Designing a nanobody against the Deinococcus nuclease inhibitor

Target, the nuclease inhibitor from Deinococcus: MLDVFASPPQGIQEAPHDPRLSAAGHQVALRAINLTCATDERSLMQELMRGLSVPLEATQSWDHLLAALTQPEQAERYGVLLQGYRDFCYRQRRLCDQMDAVLTEAQRILAAQNKQMYLLAAYAEADPKHF

Starting nanobody, numbered sequentially along its chain: QVQLQESGGGLVQAGDSLRLSCTTSGSDLSIYTMGWFRQAPGEEREFGASITSSGSTNYADSVKGRFTISRDNAKNTVYLQMNSLKAEDTAVYYCAAGLYDFRTGGPTYMYWGQGTQVTVSS

The predicted pose of the binder on its target:
């Protein structure tokens, strides 16, 4: 469980070494996104949709993903853990920028609904070394 | 907060062509559905054209065949190519950014530019 802030800071933050530990009395469920296998926009969007519980039969475009992430049925508070973030963004700068934009905009929209989506980038230290 | 900036408006003659541009700094427009709207003096703002993040387009009947919306995500820019302009096309043209709205089956626009004036004289 993630307990980083009373409300999420804007943008993607470095994950704590153990992001499930509570520091401020809040515990949130984490939804993990594995970026290590994402190689193009379609595969990235499918990993995002799968990890964020967006039905895969939904239209696979950025504006539809953004709309789905901000629907009223979304949980009041949860964390998104982006595994392999630094390597992915090095390999796929443009796609990384688009992902960052969608997630941070969704975070802002959810905040206006009094909802909290925490965005965390995992270091290799948070996963076993020698991947 | 996305701050949209339109450009390319001006005074032209009926029958002329004009291309409007819309961009922003610091935000990635490629994740939004983008639209062009217009408002003539004393009229309500009306839909002109839209383009989704995947490139699908939609046009109001009054401009279909004469206007073309397009986007260049590498330049973070959306365009409205306006051909065969008529006096009734005179309006302030607004760029807008939004997302799909499941309630309506279409876009809901969240961010608006300040507008650019297009004046078509006969």
């Amino acid at each position: 469980m993630l307990d980083v802030f009373a409300s999420p800071p804007q943008g993607i933050q470095e994950a704590p070494h153990d992001p499930r530990l509570s520091a401020a009395g809040h515990q949130v469920a984490l939804r993990a996104i594995n970026l290590t296998c994402a190689t193009d926009e379609r595969s990235l969007m499918q990993e995002l949709m799968r990890g964020l519980s967006v039905p895969l039969e939904a239209t696979q475009s950025w504006d539809h993903l953004l709309a789905a992430l901000t629907q009223p049925e979304q949980a009041e508070r949860y964390g998104v853990l982006l595994q392999g973030y630094r390597d992915f963004c090095y390999r796929q700068r443009r796609l990384c920028d688009q992902m960052d934009a969608v997630l941070t905009e969704a975070q802002r929209i959810l905040a206006a609904q009094n909802k909290q989506m925490y965005l965390l980038a995992a270091y290799a230290e948070a996963d076993p070394k020698h991947f | 907060q996305v701050q949209l900036q339109e450009s390319g408006g001006g005074l032209v003659q009926a029958g002329d062509s004009l291309r409007l541009s819309c961009t922003t700094s610091g935000s990635d427009l490629s994740i939004y559905t983008m639209g062009w709207f217009r408002q003539a003096p004393g009229e309500e703002r009306e839909f002109g054209a839209s383009i989704t993040s995947s490139g699908s387009t939609n046009y109001a009947d009054s401009v279909k065949g004469r206007f073309t919306i397009s986007r260049d995500n590498a330049k973070n820019t959306v365009y409205l190519q306006m051909n065969s302009l008529k006096a009734e096309d005179t309006a302030v043209y607004y760029c807008a950014a939004g997302l799909y709205d499941f309630r309506t089956g279409g876009p809901t626009y969240m961010y608006w530019g300040q507008g650019t004036q297009v004046t078509v004289s006969s």

Every structure and every effect on binding described here is a computed prediction, not a measurement.

1. What does Y32->L + Y100->L do, when binder Y32 rests against target L66 and E105, and binder Y100 against target H64? It is predicted to weaken binding greatly, so the starting design remains the baseline. No reliable binding arrangement emerges, suggesting that leucine cannot replace at least one of these aromatic rings.

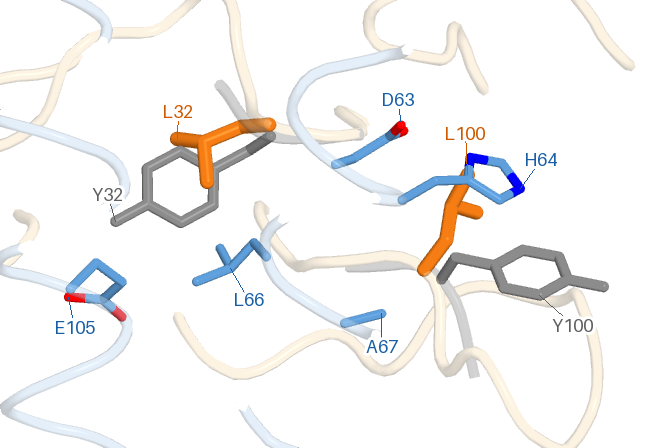
Y32->L + Y100->L is overlaid on the baseline's pose, with old side chains gray, new ones orange, and target residues, including H64, L66 and E105, blue. Each close-up shows one of several predicted models, with close polar atoms joined by dashes; the text goes by what most predictions agree on, which may be fewer bonds.

2. Binder T33 hydrogen-bonds to target D63, and binder F102 contacts target A67, A68 and Q71; how does T33->S + F102->W fare? Predicted binding is essentially unchanged, and the baseline stays. The serine only grazes D63, while the larger tryptophan spans target E57, A58, H64 and Q71, so a loss and a gain may cancel.

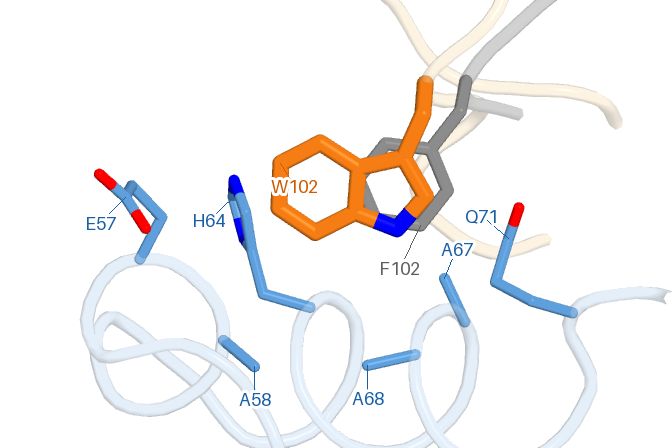
F102->W is shown with target E57, A58, H64 and Q71.

3. What follows from D28->N + F102->Y, with binder D28 skimming target D97, Q98 and A101, and binder F102 on target A67, A68 and Q71? The pair is predicted to strengthen binding and becomes the baseline. The asparagine settles against A101, and the tyrosine keeps the ring's contacts while hydrogen-bonding to target H64's backbone. That bond, the removal of negative charge near D97, or both may help.

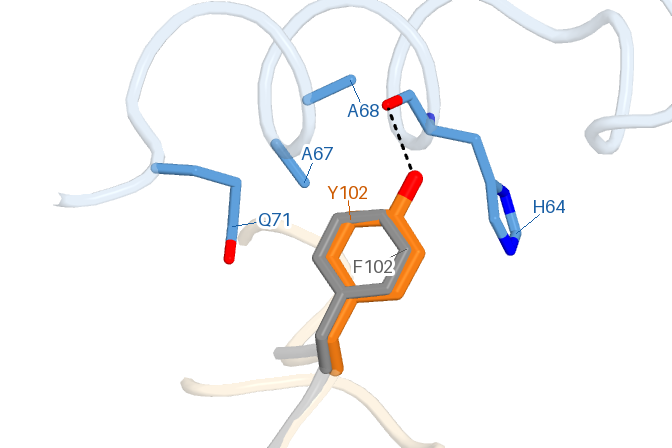
F102->Y is shown with target H64, A67, A68 and Q71.

4. How does I31->L affect binding, given that binder I31 nestles against target W62, A101 and V102? It is computed to be unfavorable and is dropped. The leucine meets target L66, V102 and E105 as the nanobody shifts. Binder S27 and Y32 gain contacts, but binder S30, T33 and S53 lose hydrogen bonds to target Q98 or D63. Isoleucine's branching probably suits this hydrophobic patch better.

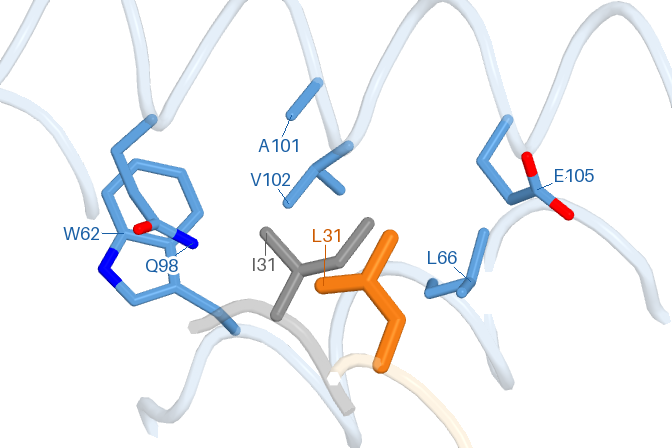
I31->L appears among target W62, L66, A101, V102 and E105.

5. Binder Y32 touches target L66 and hydrogen-bonds to E105, while binder Y102 engages target H64, A67, A68 and Q71; what comes of Y32->K + Y102->R? It is predicted to diminish binding sharply, and the baseline stands. The nanobody cannot be placed with confidence. Despite the acidic target residues nearby, flexible positive side chains seem a poor substitute for one or both rings.

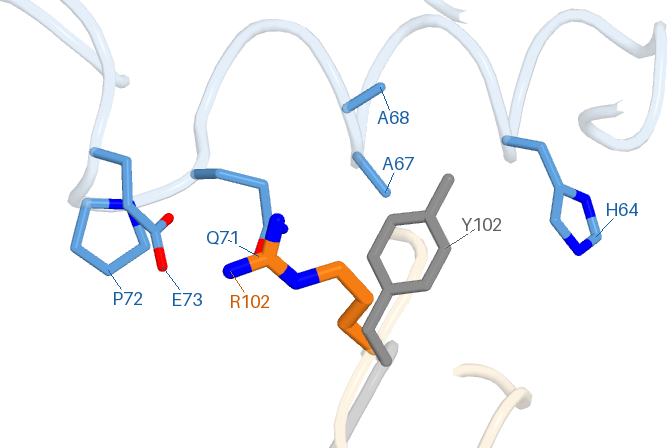
Y102->R is overlaid on the baseline's pose near target H64, A67, A68 and Q71.

6. What about I31->Y + S53->H, where binder I31 contacts target W62, A101 and V102, and binder S53 hydrogen-bonds to target D63? This candidate is computed to be highly unfavorable and is discarded. Its placement is uncertain, perhaps because the rings crowd sites that fit smaller side chains.

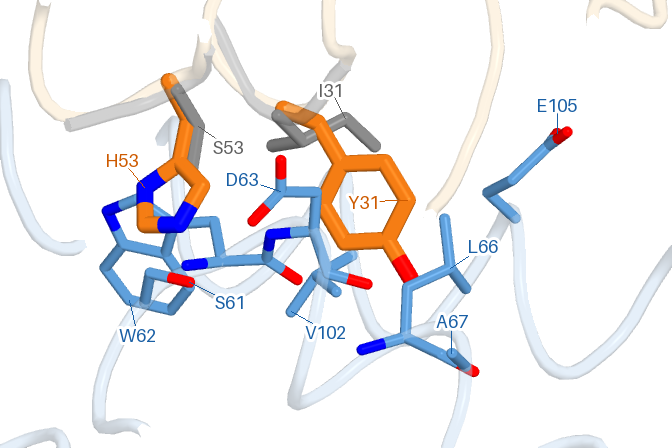
I31->Y + S53->H is overlaid on the baseline's pose near target W62, D63 and V102.

7. Binder L99 leans on target L66; what is the effect of L99->T? It is predicted to boost binding and joins the baseline. The threonine still touches L66 and adds a hydrogen bond to target D63's backbone. Having both a methyl and a hydroxyl group likely suits this partly polar spot.

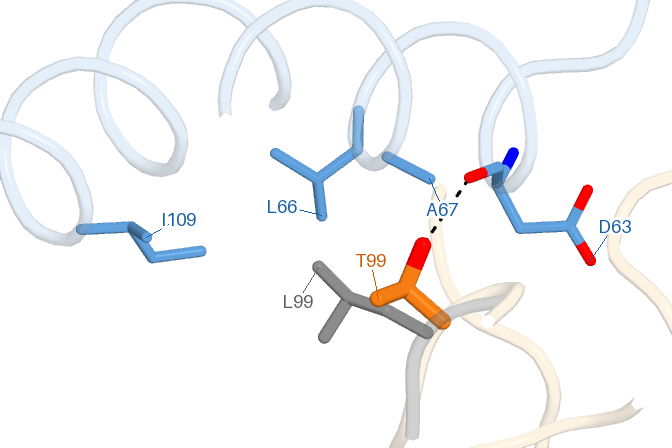
L99->T is shown with target D63, L66, A67 and I109.

8. With binder N28 on target A101, and binder I31 against target W62, Q98, A101 and V102, how does N28->F + I31->R turn out? It is predicted to weaken binding severely and is not kept. No dependable complex results. Forcing a charge into the hydrophobic patch is a plausible cause, though the phenylalanine may contribute.

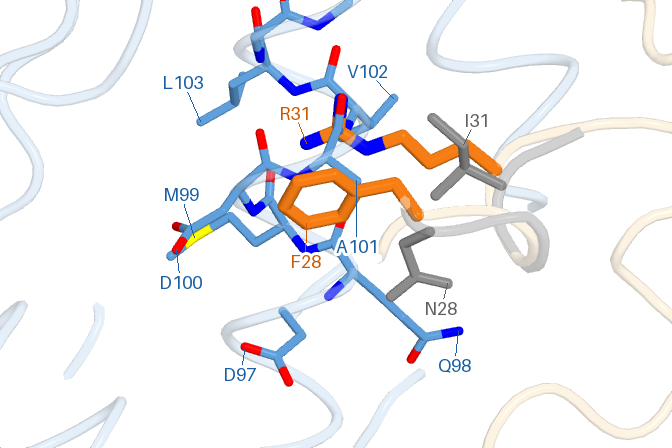
N28->F + I31->R is overlaid on the baseline's pose near target D97, Q98, A101 and V102.

9. What happens with T52->E, given that binder T52 only brushes target D63? The change is computed to be about neutral, leaving the baseline as it is. The glutamate brings a like charge near D63, and the contacts do not explain why this is tolerated.

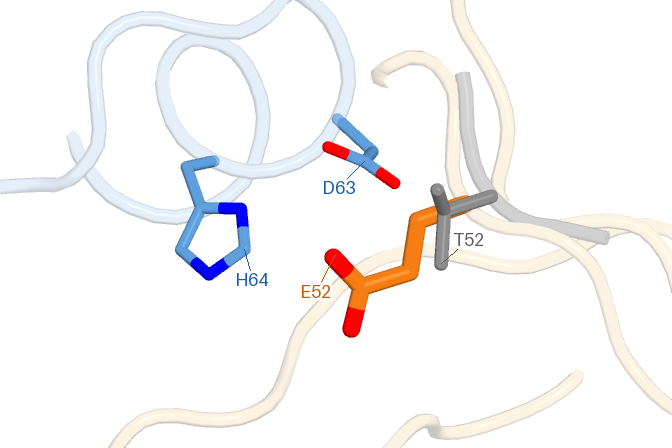
T52->E appears beside target D63 and H64.

10. Binder T52 grazes target D63, and binder S53 hydrogen-bonds to target W62 and D63; what does T52->Q + S53->R bring? It is predicted to diminish binding greatly and is set aside. No convincing pose is found. Although its charge complements D63, arginine may be too large for serine's place, but the glutamine's role cannot be separated.

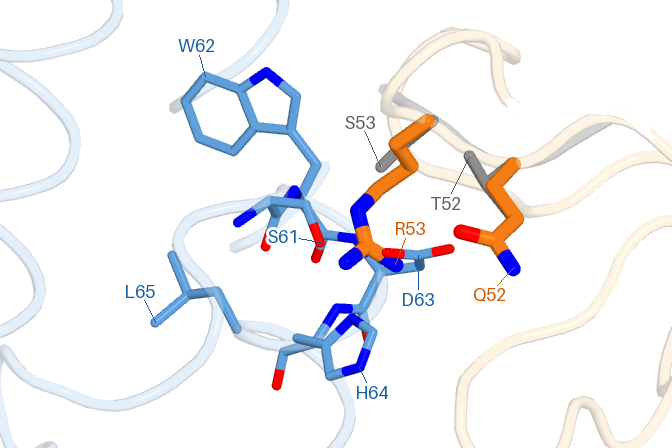
T52->Q + S53->R is overlaid on the baseline's pose near target S61, W62 and D63.

11. How does M110->I fare, when binder M110 lightly touches target L66, E105 and I109? It is predicted to weaken binding, so methionine stays. The isoleucine retains only a faint contact with I109, suggesting that methionine's flexible reach is useful.

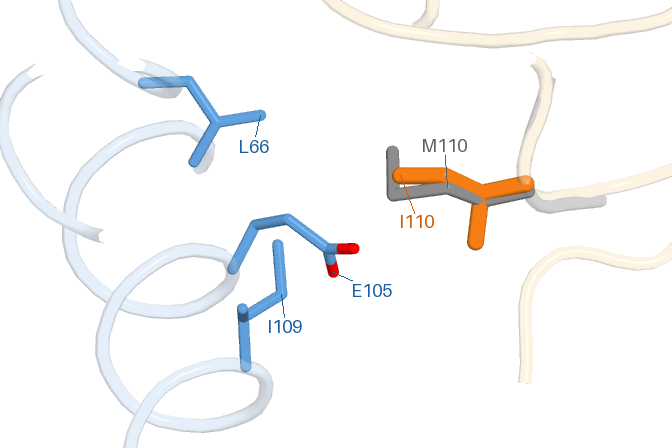
M110->I is shown with target L66, E105 and I109.

12. Binder S53 hydrogen-bonds to target D63's side chain and to the backbone of W62 and D63; what does S53->D do? It is computed to be unfavorable and is rejected. The aspartate contacts target S61 and W62 and keeps the W62 bond, but loses those to D63, while binder T99 leaves target L66. Facing an acid with another acid in place of a hydroxyl donor probably explains the cost.

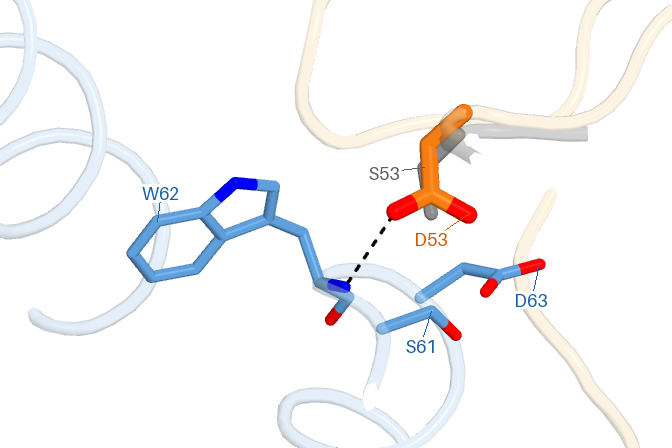
S53->D appears beside target S61, W62 and D63.

13. What results from S30->N + Y111->H, where binder S30 hydrogen-bonds to target Q98, and binder Y111 to target E105 and R108? The pair is predicted to weaken binding substantially, and the baseline holds. The asparagine merely skims target W62 and Q98, the histidine bonds only to E105, and binder T99 loses its bond to target D63. The thinner hydrogen-bond network is the likely reason.

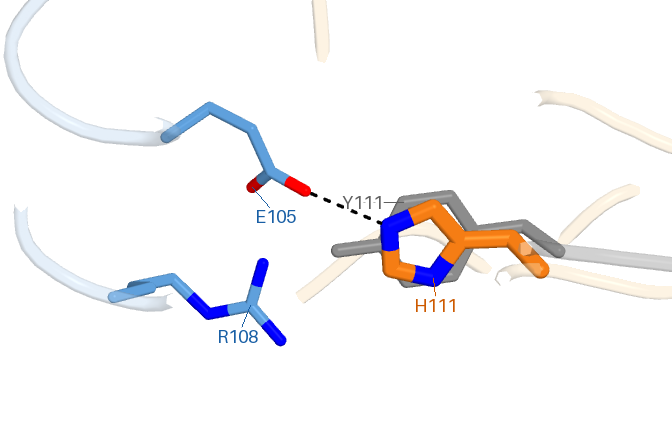
Y111->H is shown with target E105 and R108.

14. With binder N28 against target A101 and binder T52 just reaching target D63, how does N28->F + T52->D do? It is predicted to diminish binding and is not adopted. The phenylalanine lies against target D97 and Q98 instead, and the aspartate sits near D63. Repulsion is possible, but glutamate is tolerated there, so either change could be responsible.

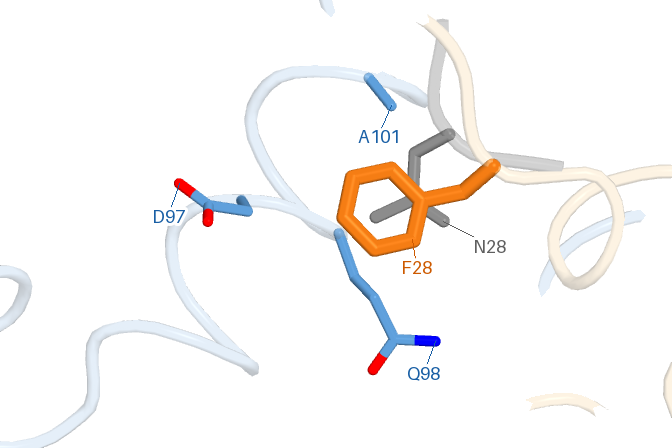
N28->F appears with target D97, Q98 and A101.

15. Binder I31 contacts target W62, Q98, A101 and V102, while binder T99 touches target L66 and bonds to D63; what follows from I31->F + T99->I? Computed to be strongly unfavorable, this candidate is dropped. The hydrophobic contacts persist, but position 99 loses its hydrogen bond, as do binder S30 with target Q98 and binder Y111 with target E105. Added bulk may push these polar partners apart.

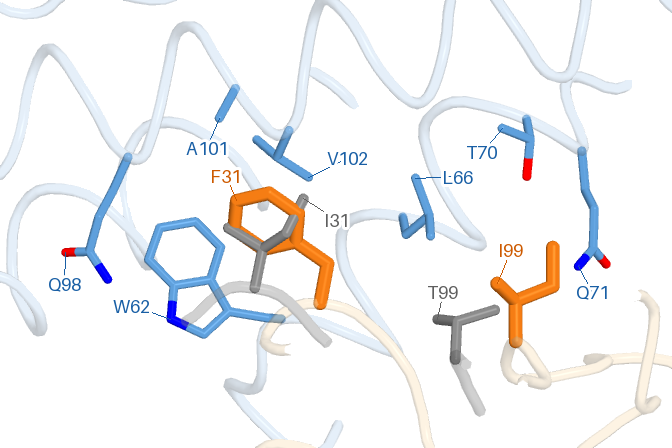
I31->F + T99->I is shown with target W62, L66, Q98, A101 and V102.

16. What is the effect of Y100->D + Y111->V, when binder Y100 rests on target H64 and A67, and binder Y111 hydrogen-bonds to target E105 and R108? It is predicted to weaken binding drastically, so both tyrosines remain. The complex has no trustworthy arrangement. Valine cannot make tyrosine's side-chain hydrogen bonds, and aspartate may be unwelcome on this acidic surface.

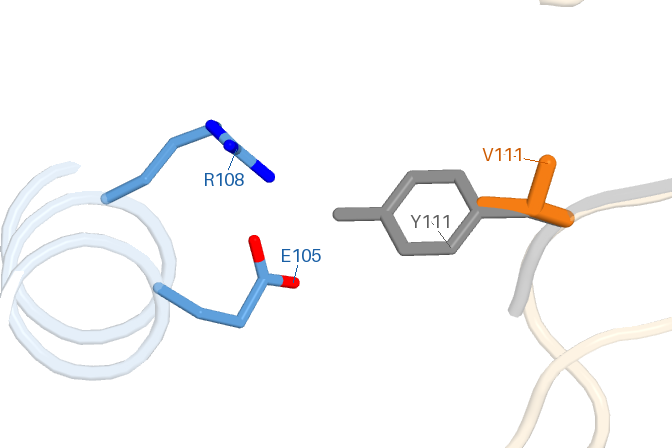
Y111->V is overlaid on the baseline's pose near target E105 and R108.

17. Binder T33 hydrogen-bonds to target D63, which binder T52 grazes; how does T33->L + T52->S turn out? It is predicted to strengthen binding and becomes the baseline. The leucine presses against D63, while the serine remains marginal. Binder T99 trades its D63 hydrogen bond for packing, binder S53 stops packing there, and binder Y102 reaches target E57. A better overall fit may outweigh the lost bonds, though neither change can be credited alone.

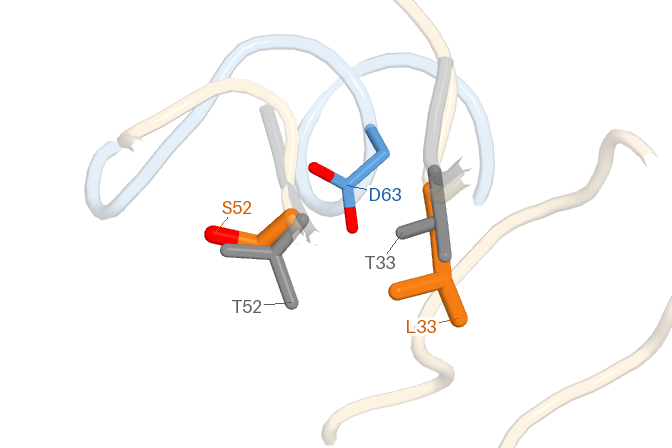
T33->L + T52->S appears beside target D63.

18. What does S30->T + Y102->R do, with binder S30 hydrogen-bonded to target Q98 and binder Y102 now on target E57, A58 and A68? It is computed to be very unfavorable, and the baseline is retained. No pose is reliable, as with the earlier Y102->R candidate. Losing the ring is therefore a likely factor, although both candidates carry another change.

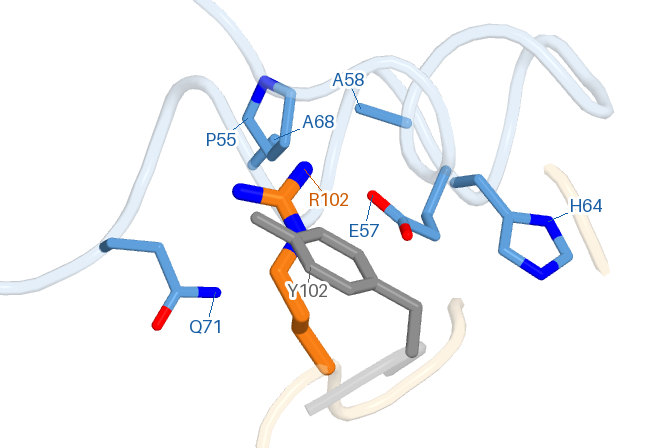
Y102->R is overlaid on the baseline's pose near target E57, A58 and A68.

The best design is candidate 17, which carries D28->N + T33->L + T52->S + L99->T + F102->Y and is predicted to bind far better than the start.

Its sequence: QVQLQESGGGLVQAGDSLRLSCTTSGSNLSIYLMGWFRQAPGEEREFGASISSSGSTNYADSVKGRFTISRDNAKNTVYLQMNSLKAEDTAVYYCAAGTYDYRTGGPTYMYWGQGTQVTVSS

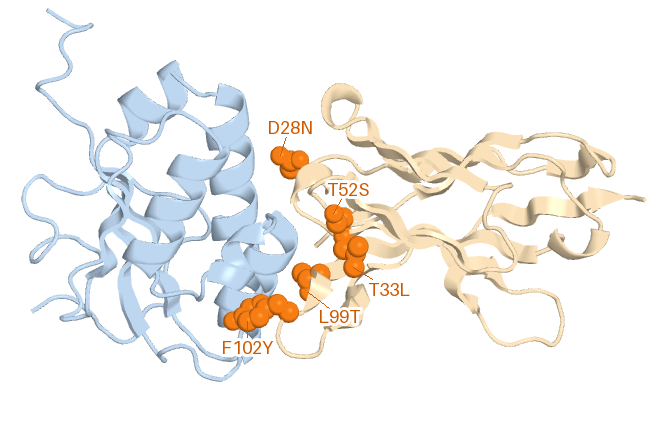
The whole final complex has the target in pale blue, the binder in pale orange, and side chains that differ from the start as orange spheres.

The predictions favor a binder that covers the target's hydrophobic patch at W62, A101 and V102 with isoleucine at position 31, supported by small hydrogen-bonding residues: binder S30 for target Q98, and binder S53 for target W62 and D63. They favor aromatic residues at binder positions 32, 100, 102 and 111, with tyrosines 32 and 111 bonding to target E105, and tyrosines 100 and 102 lying over target H64, E57, A58 and A68. Threonine is preferred at binder position 99, near target D63 and L66, and methionine at 110, near target I109. Binder N28 with Y102, and L33 with S52, are supported only as pairs.

The predictions disfavor reshaping or enlarging binder I31, and placing an acid at binder position 53 beside target D63, although neighboring position 52 accepts glutamate. On the evidence of paired changes, they also argue against bulky residues at 53 and against exchanging the interface tyrosines for charged or aliphatic side chains. Although this target surface is rich in acids, no candidate that adds lysine or arginine is predicted to bind better.